Client: The target is chloroplastic GCN5-related N-acetyltransferase 10 (GNAT10) from Arabidopsis thaliana: CASTESLTSLTQNNAAEIELKYLVSQHGWDVRRLNRDDEDEIRRVSLVQAEAFHIPLALFDDFFFMFFQAEVLSALLYKLKNSPPDRYACLVAEQTSETETLSSSSVVGVVDVTAQTESSVLRYFPGVEEYLYVSGLAVSKSQRRKKMASTLLKACDVLCYLWGFKLLALRAYEDDAAARNLYSNAGYSVVETDPLWTSTWIGRKRRVLMSKRFS

The starting antibody Fv, numbered sequentially along each chain, is: VH: EVQLVESGGGLVQPGGSLRLSCAASGFTFSDYYIHWVRQAPGKGLEWVADIDPDSGQTYYADSVKGRFTISADTSKNTAYLQMNSLRAEDTAVYYCARELEQPEAFDIWGQGTLVTVSS VL: DIQMTQSPSSLSASVGDRVTITCRASQTISTSLNWYQQKPGKAPKLLIYNASSLQSGVPSRFSGSRSGTDFTLTISSLQPEDFATYYCQQSWDTPYTFGQGTKVEIK

A model of the two together, with the target as the first chain:
């Protein structure tokens, strides 16, 4: 095995130690891996994700939000515990600070990256056996126009390169023009739209599969 | 309608100072990074500096660091480049350009203003 | 700093020709490469962003591609208005840097 199992600062024997190494640092944003040993950070990440993807209800919204956040937290903990460090990463964005004490997390953006082999994606890419799936991109409302999302997406590109993948993929809701424009302007292209009947029959919103190739 | 207009260029002696202005119109000024890019006569393009008008964050090319200062006044939708300790090699047409939030590209440029540094 | 090496420095071509300009980055920059067109006495104009995406209002005869750290701008059928100088520019990291330019001239 003389393969490129080279040790990088991101894949050293102790994955927890590499969360302090920034994948991308530019325009006032630092992006790194989530520190899996920091319970407070894990909870803050789950909150950022829950707030971004929560669908508010007319009644008892605070109550249902708590359950949603608990589900988000549970899913994050499951992936952190059960995924190899070179097949899953939770990336966090924080403001670059001159002397900021980072023991209290200032995480304001998050994205998940997961290696996948789903046939629903691979059928469009002959010769590709696996890809990186980008999901859970969440940016606080006050930071959406300050390049945080683009910096998080650049970090996904860095992981794609470091892990040796040639394809990034994600899904965005068809009716979310802001998200679709964000990804399109970051170099993602539309691959397919969910069939119209899936939204009518099962009450699901239609999604658009988008991809970014590196070959 | 979306436009950037530079002004303030001219002839200046080595060691002198000059302030350039970049007036923006037709878009929300604080939503975009503003850059200065220069082009010496007969030469290529060289990035000089940028600013986020919302946060005040700035970055500079090494060739101008410590001598040039970029600033912005959001109430006037105008960016400025203060150039001090000017040298002959600073002679160029100076463009301001708007950077798209995404992609990171310069989609709108001003017409340029000429700065000539000569004794 | 990321160096961008552009070739050729100039070329001569006739209307209708296929023109290819290349740009090489000194390190990986993913797809963060833009192409600009500049005519004499004018500001640069964005043609291609993210290596291969066509800017709004730019004719479809312009295209961009990437292979590793090598980037290519192609004009499929040169038109009279395409005689200009072309620059690549990386937007991966600051300082943003440009190639030295390629002047496309009438043969």
């Amino acid at each position: 095995c003389a393969s490129t199992e080279s040790l990088t600062s991101l894949t050293q024997n102790n994955a927890a130690e590499i969360e302090l190494k920034y994948l991308v640092s530019q325009h006032g944003w630092d992006v790194r891996r989530l520190n899996r040993d920091d319970e407070d950070e894990i909870r803050r990440v789950s909150l950022v994700q829950a707030e971004a993807f929560h669908i508010p209800l007319a009644l008892f919204d605070d109550f249902f939000f708590m359950f949603f956040q608990a589900e988000v937290l549970s899913a994050l903990l499951y992936k952190l515990k059960n995924s190899p460090p070179d097949r899953y990463a939770c990336l966090v964005a924080e403001q670059t600070s001159e002397t900021e004490t980072l023991s209290s997390s200032s995480v304001v953006g998050v994205v998940d990256v997961t290696a996948q082999t789903e046939s629903s994606v691979l059928r469009y890419f002959p010769g590709v056996e696996e890809y990186l799936y980008v999901s859970g991109l969440a940016v606080s409302k006050s930071q959406r126009r300050k390049k945080m999302a683009s910096t998080l997406l650049k970090a996904c590109d860095v992981l794609c390169y470091l892990w040796g993948f040639k394809l990034l993929a994600l899904r965005a809701y068809e009716d979310d023009a802001a998200a679709r424009n964000l990804y399109s302007n970051a170099g993602y292209s539309v691959v397919e739209t969910d069939p119209l009947w899936t939204s009518t029959w099962i009450g699901r919103k239609r999604r658009v599969l988008m991809s970014k190739r590196f070959s | 309608e979306v436009q950037l207009v530079e002004s303030g260029g001219g002839l200046v002696q080595p060691g002198g100072s000059l302030r350039l202005s970049c007036a923006a119109s037709g878009f929300t000024f604080s939503d975009y990074y503003i850059h200065w890019v220069r082009q010496a006569p007969g030469k290529g393009l060289e990035w000089v500096a940028d600013i986020d008008p919302d946060s005040g964050q700035t970055y500079y090319a090494d060739s101008v660091k410590g001598r040039f200062t970029i600033s912005a006044d959001t109430s006037k939708n105008t960016a400025y480049l203060q150039m001090n300790s000017l040298r002959a090699e600073d002679t160029a047409v100076y463009y301001c350009a708007r950077e798209l939030e995404q992609p990171e590209a310069f989609d709108i440029w001003g017409q340029g203003t000429l700065v000539t540094v000569s004794s | 700093d990321i160096q961008m090496t552009q070739s050729p420095s100039s070329l001569s071509a006739s209307v209708g020709d296929r023109v290819t300009i290349t740009c090489r980055a000194s390190q990986t920059i993913s797809t963060s490469l833009n192409w600009y067109q500049q005519k004499p006495g004018k500001a640069p104009k964005l043609l291609i962003y993210n290596a291969s995406s066509l800017q709004s209002g730019v004719p479809s005869r312009f295209s961009g591609s990437r292979s590793g750290t090598d980037f290519t701008l192609t004009i499929s059928s040169l038109q009279p208005e395409d005689f200009a100088t072309y620059y690549c520019q990386q937007s991966w990291d600051t300082p943003y840097t440009f190639g030295q330019g390629t002047k496309v001239e009438i043969k």

Consultant: All structures and binding outcomes here are computed predictions, not measurements.

Client: After VL N50G/T94S, does the binder attach to the target better than before?

Consultant: No, it is predicted to attach far less well. In the starting design, VL Asn50 in CDR-L2 hydrogen-bonds to the backbone of target Asn185, while VL Thr94 in CDR-L3 only grazes target His27. Losing that hydrogen bond is a plausible cause, but the swaps come together and the mutant has no reliable pose to inspect. The starting design stays.

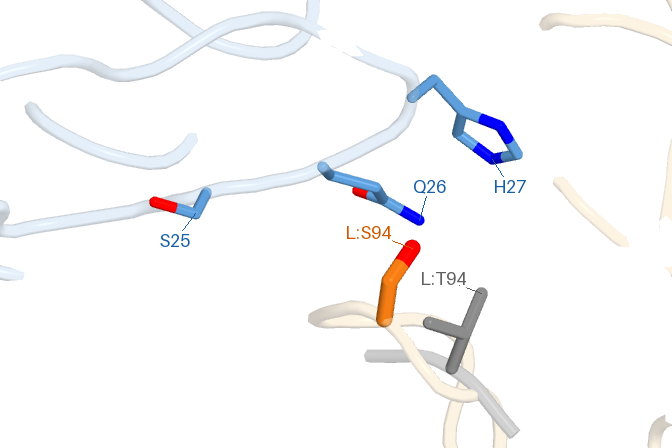
VL T94S with target Ser25, Gln26 and His27, showing the old side chain in gray, the new one in orange and target residues in blue. Each close-up shows one of several predicted models, with close polar atoms joined by dashes; some don't hold up in repeat predictions, and the text doesn't count them.

Client: What does VL N50V/S91W do to the strength of the complex?

Consultant: It greatly weakens the predicted complex, so neither swap is kept. Valine's side chain cannot hydrogen-bond as VL Asn50 does. VL Ser91 in CDR-L3 bonds to target Lys154 through its backbone, and tryptophan might crowd that spot. The binder's placement becomes uncertain, so both explanations are inferences.

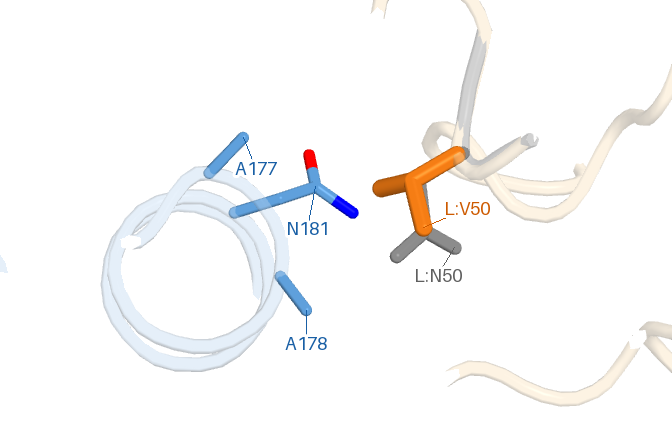
VL N50V with target Ala177, Ala178 and Asn181, with the old binder laid onto the new pose.

Client: Tell me if VH Y33T/Q102L compromises binding.

Consultant: It doesn't; it strengthens predicted binding, making this the best design so far. In CDR-H1, VH Tyr33 rests against target His27 and Lys147, whereas threonine only brushes Lys146 and Lys147. In CDR-H3, VH Leu102 keeps glutamine's packing against target Ser150, Leu182 and Asn185 and adds Ala186, though a backbone hydrogen bond to Asn185 goes. Leucine probably suits this partly nonpolar patch. VH Asp52 and Glu101 also gain contacts, and neither swap can take the credit alone.

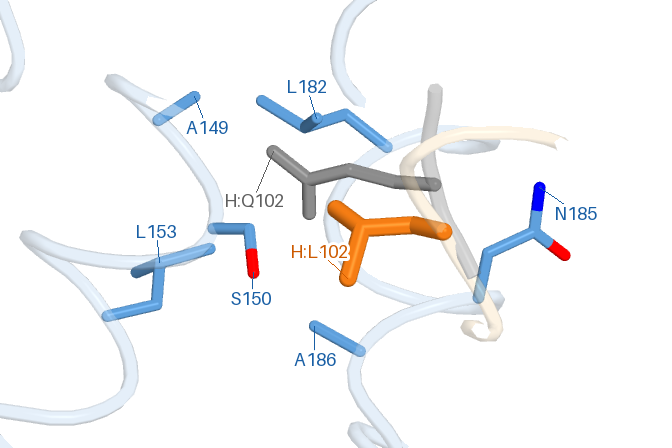
VH Q102L with target Ser150, Leu182, Asn185 and Ala186.

Client: I need a binder at least as good as the best design so far. Does the VH Y32W mutant clear that bar?

Consultant: Yes, it is predicted to match it, but the swap is not carried forward. Either ring at this CDR-H1 position only skims target Lys146. New contacts elsewhere, including a salt bridge from VH Asp54 to target Arg144, bring no clear benefit.

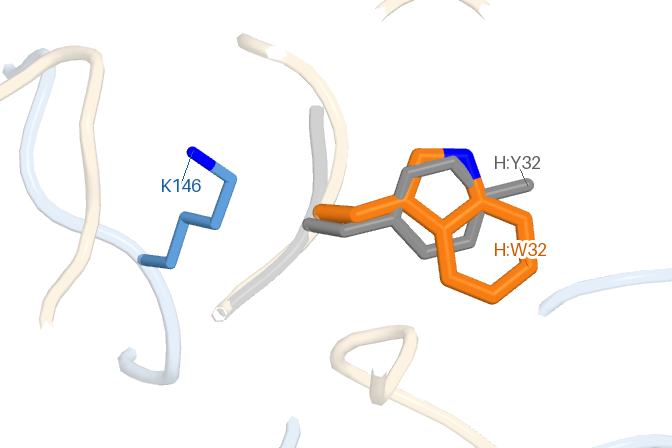
VH Y32W with target Lys146.

Client: True or false: with VH E101D, the binder no longer binds as well as the best design so far.

Consultant: False; it is predicted to bind slightly better, and the swap is kept. VH Glu101 in CDR-H3 hydrogen-bonds to the target backbone from Lys147 through Ser150. Aspartate keeps the Lys147 bond, hydrogen-bonds to Ser150 and still lies against Lys146 and Lys147. The shorter acid may fit more comfortably beside these lysines, though the contacts do not clearly explain the gain.

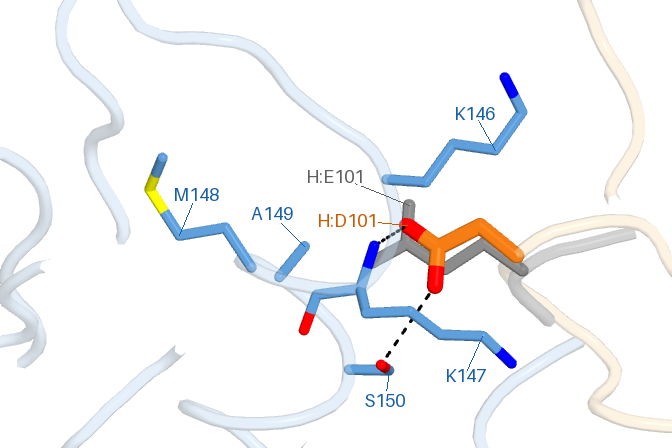
VH E101D with target Lys146 through Ser150.

Client: Does VL S32M/W92L turn this into a better or a worse binder?

Consultant: A far worse one in the prediction, with no dependable pose, so both swaps are dropped. VL Ser32 in CDR-L1 hardly reaches target Lys154. VL Trp92 in CDR-L3, however, covers target Lys154, Asp157 and Val158, and its backbone bonds to Gln26 and Lys154. Leucine may be a poor substitute for that broad ring, but the methionine could also be responsible.

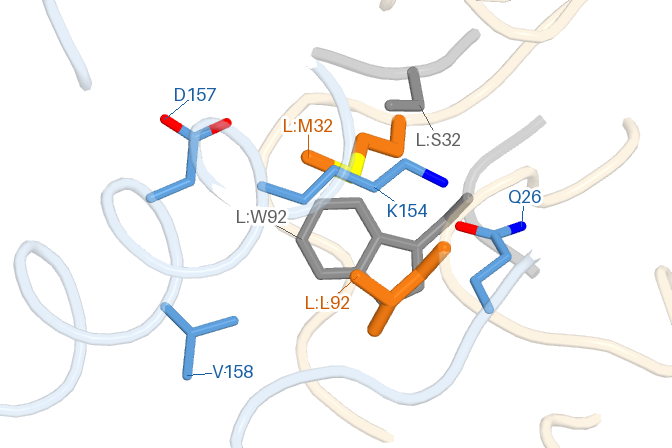
VL S32M/W92L with target Gln26, Lys154, Asp157 and Val158.

Client: Does the binder attach better after VH Y59H/D101L?

Consultant: No, it is expected to attach far less well, and the mutant is set aside. VH Tyr59 in CDR-H2 leans on target His27 and hydrogen-bonds to the backbone of His27 and Gly28; histidine retains only a glancing contact. VH Leu101 still meets target Lys146 and Lys147, but lacks aspartate's charge and hydrogen bonds. Either loss of polar contacts could matter.

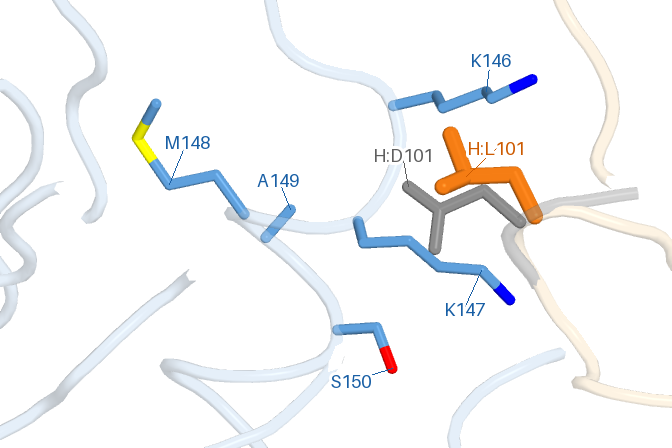
VH D101L with target Lys146, Lys147 and Ser150.

Client: What does VH D101L/VL S32E do to the strength of the complex?

Consultant: It sharply weakens the modelled complex, so neither swap stays. Leucine again removes the acid beside target Lys146 and Lys147. VL Glu32 might seem a partner for target Lys154, but target Asp157 is nearby and could repel it. Without a trustworthy pose, that remains conjecture.

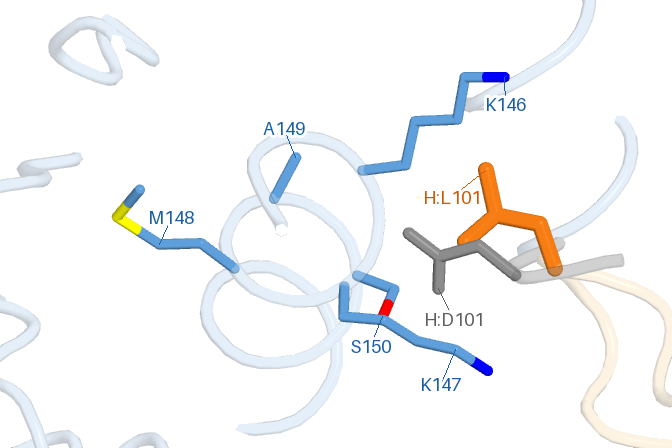
VH D101L with the target stretch from Lys146 to Ser150.

Client: Tell me if VH Q57Y/VL S32W compromises binding.

Consultant: It doesn't; computed binding strengthens, and this becomes the best design so far. VH Gln57 in CDR-H2 has no lasting target contact, whereas tyrosine settles against target His27 and Gly28 and hydrogen-bonds to the Gly28 backbone. Where serine scarcely reaches, VL Trp32 spans target Ser150, Lys154 and Ala186 and hydrogen-bonds to Asp157. Both rings appear to fill unused space while offering a polar group, though their contributions cannot be separated.

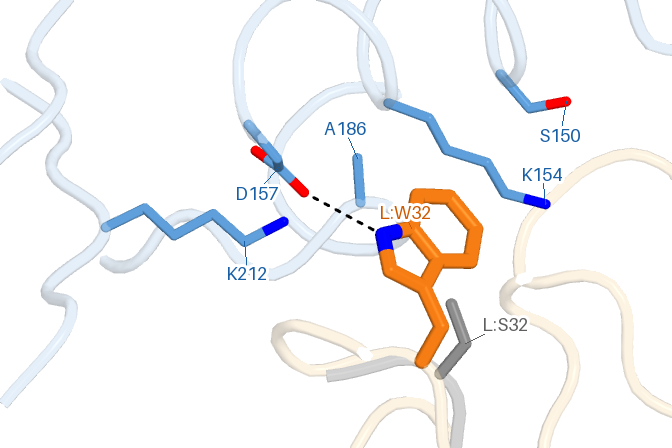
VL S32W with target Ser150, Lys154, Asp157, Ala186 and Lys212.

Client: Is the VL W92D mutant at least as good as the best design so far?

Consultant: No, it is predicted to fall slightly short, so tryptophan stays. Aspartate preserves this position's backbone hydrogen bonds to target Gln26 and Lys154 but gives up the packing against Lys154, Asp157 and Val158. The small penalty suggests that the ring helps without being essential, at least with VL Trp32 and VH Tyr57 present.

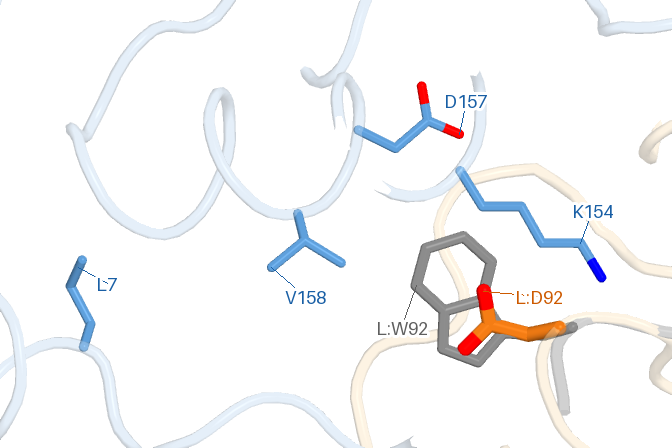
VL W92D with target Lys154, Asp157 and Val158.

Client: True or false: with VH L102F, the binder no longer binds as well.

Consultant: True, it is predicted to bind less well, and leucine remains. Phenylalanine touches everything leucine does, plus target Ala149 and Leu153. Meanwhile VH Tyr57 loses its packing against target His27 and Gly28, and VH Asp101 its packing against target Lys146. The rigid ring may fit only by shifting the binder.

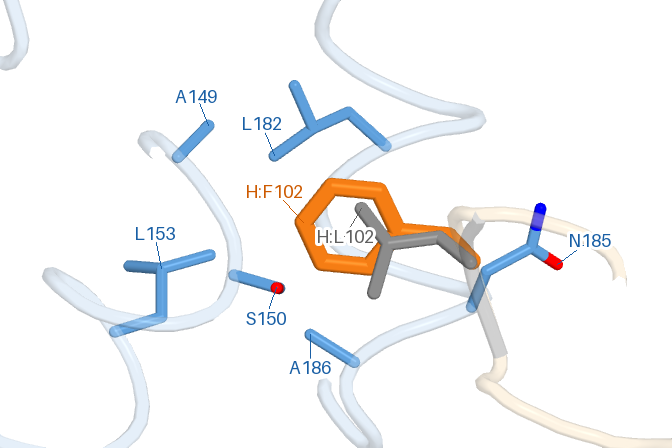
VH L102F with target Ala149, Ser150, Leu153, Leu182, Asn185 and Ala186.

Client: Does VH L102M make a better or a worse binder?

Consultant: Neither; predicted binding stays comparable, and the swap is not adopted. Methionine keeps leucine's contacts and adds target Ala149. Its flexible, nonpolar chain probably adapts to this patch more easily than a ring does.

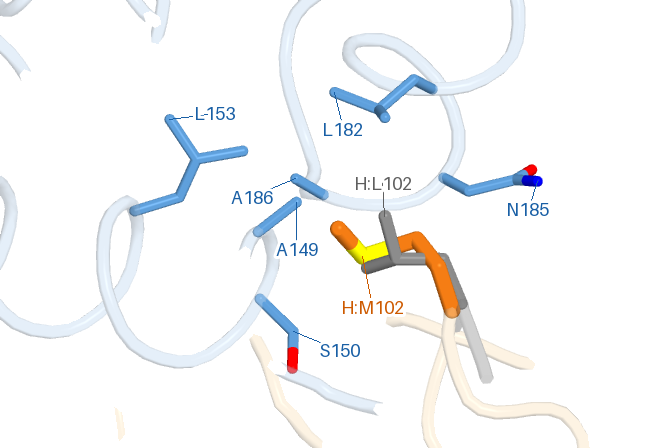
VH L102M with target Ala149, Ser150, Leu182, Asn185 and Ala186.

Client: After VL Y49S, does the binder attach better than before?

Consultant: No, it is expected to attach about as before, so tyrosine is retained. This framework residue only grazes target Asn185, and serine makes no consistent contact. There seems to be little to lose here.

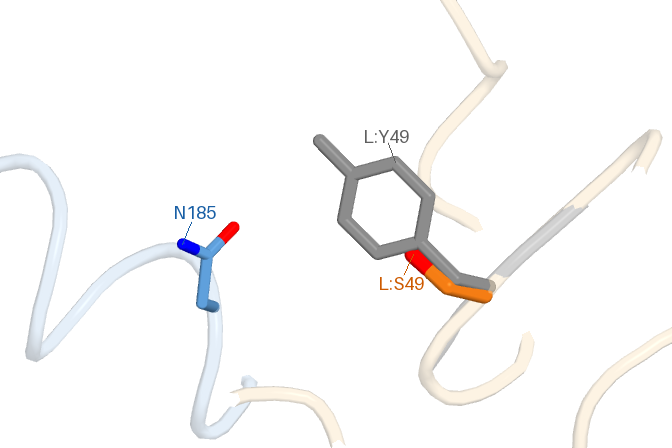
VL Y49S with target Asn185.

Client: What does VL T28R do to the strength of the complex?

Consultant: Nothing notable in the prediction, so it is not kept. In the best design so far, VL Thr28 in CDR-L1 has no stable target contact. Arginine reaches target Tyr161, lying against it and forming a hydrogen bond. Losses elsewhere, including bonds from VH Glu104 and VL Tyr96 to target His27, may offset that gain.

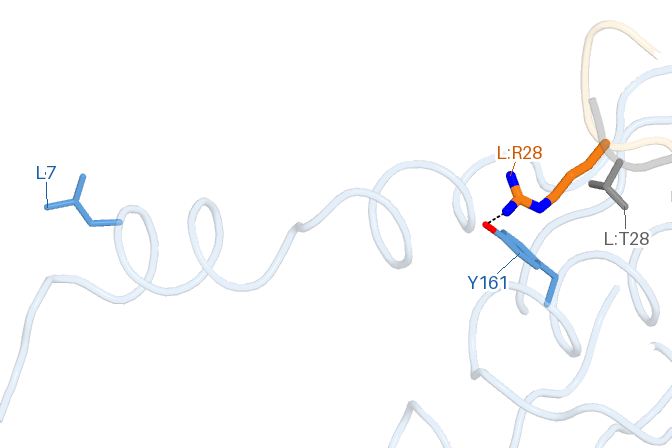
VL T28R with target Leu7 and Tyr161.

Client: Which design ranks best overall?

Consultant: The one carrying VH Y33T/Q57Y/E101D/Q102L and VL S32W, which is predicted to bind far better than the start and has a confidently modelled interface: VH: EVQLVESGGGLVQPGGSLRLSCAASGFTFSDYTIHWVRQAPGKGLEWVADIDPDSGYTYYADSVKGRFTISADTSKNTAYLQMNSLRAEDTAVYYCARELDLPEAFDIWGQGTLVTVSS VL: DIQMTQSPSSLSASVGDRVTITCRASQTISTWLNWYQQKPGKAPKLLIYNASSLQSGVPSRFSGSRSGTDFTLTISSLQPEDFATYYCQQSWDTPYTFGQGTKVEIK

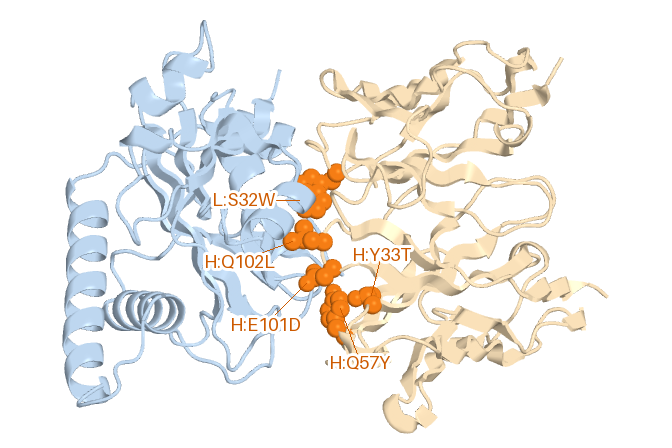
The final complex, with the target in pale blue, the binder in pale orange and side chains that differ from the start as orange spheres.

Client: What does this target want from a binder?

Consultant: The predictions favor acids facing its lysines. VH Asp52, Glu99 and Glu104 form salt bridges with target Lys146, Lys147 and Lys154 respectively, although no mutant tests them. At VH 101, aspartate has a slight edge over glutamate. Next to it, VH 102 suits leucine or methionine against target Leu182 and Ala186.

They also favor rings that can both pack and hydrogen-bond: VH Tyr57 at target His27 and Gly28, together with VL Trp32 at target Lys154 and Asp157. VL Trp92 adds modestly useful packing, and VL Asn50 bonds to the backbone of target Asn185.

Avoid phenylalanine at VH 102. Be wary of replacing VL Asn50, VH Tyr59 or the acid at VH 101, though that evidence comes only from paired swaps. Expect little from peripheral swaps at VH 32, VL 28 or VL 49, since extra contacts alone do not ensure stronger predicted binding.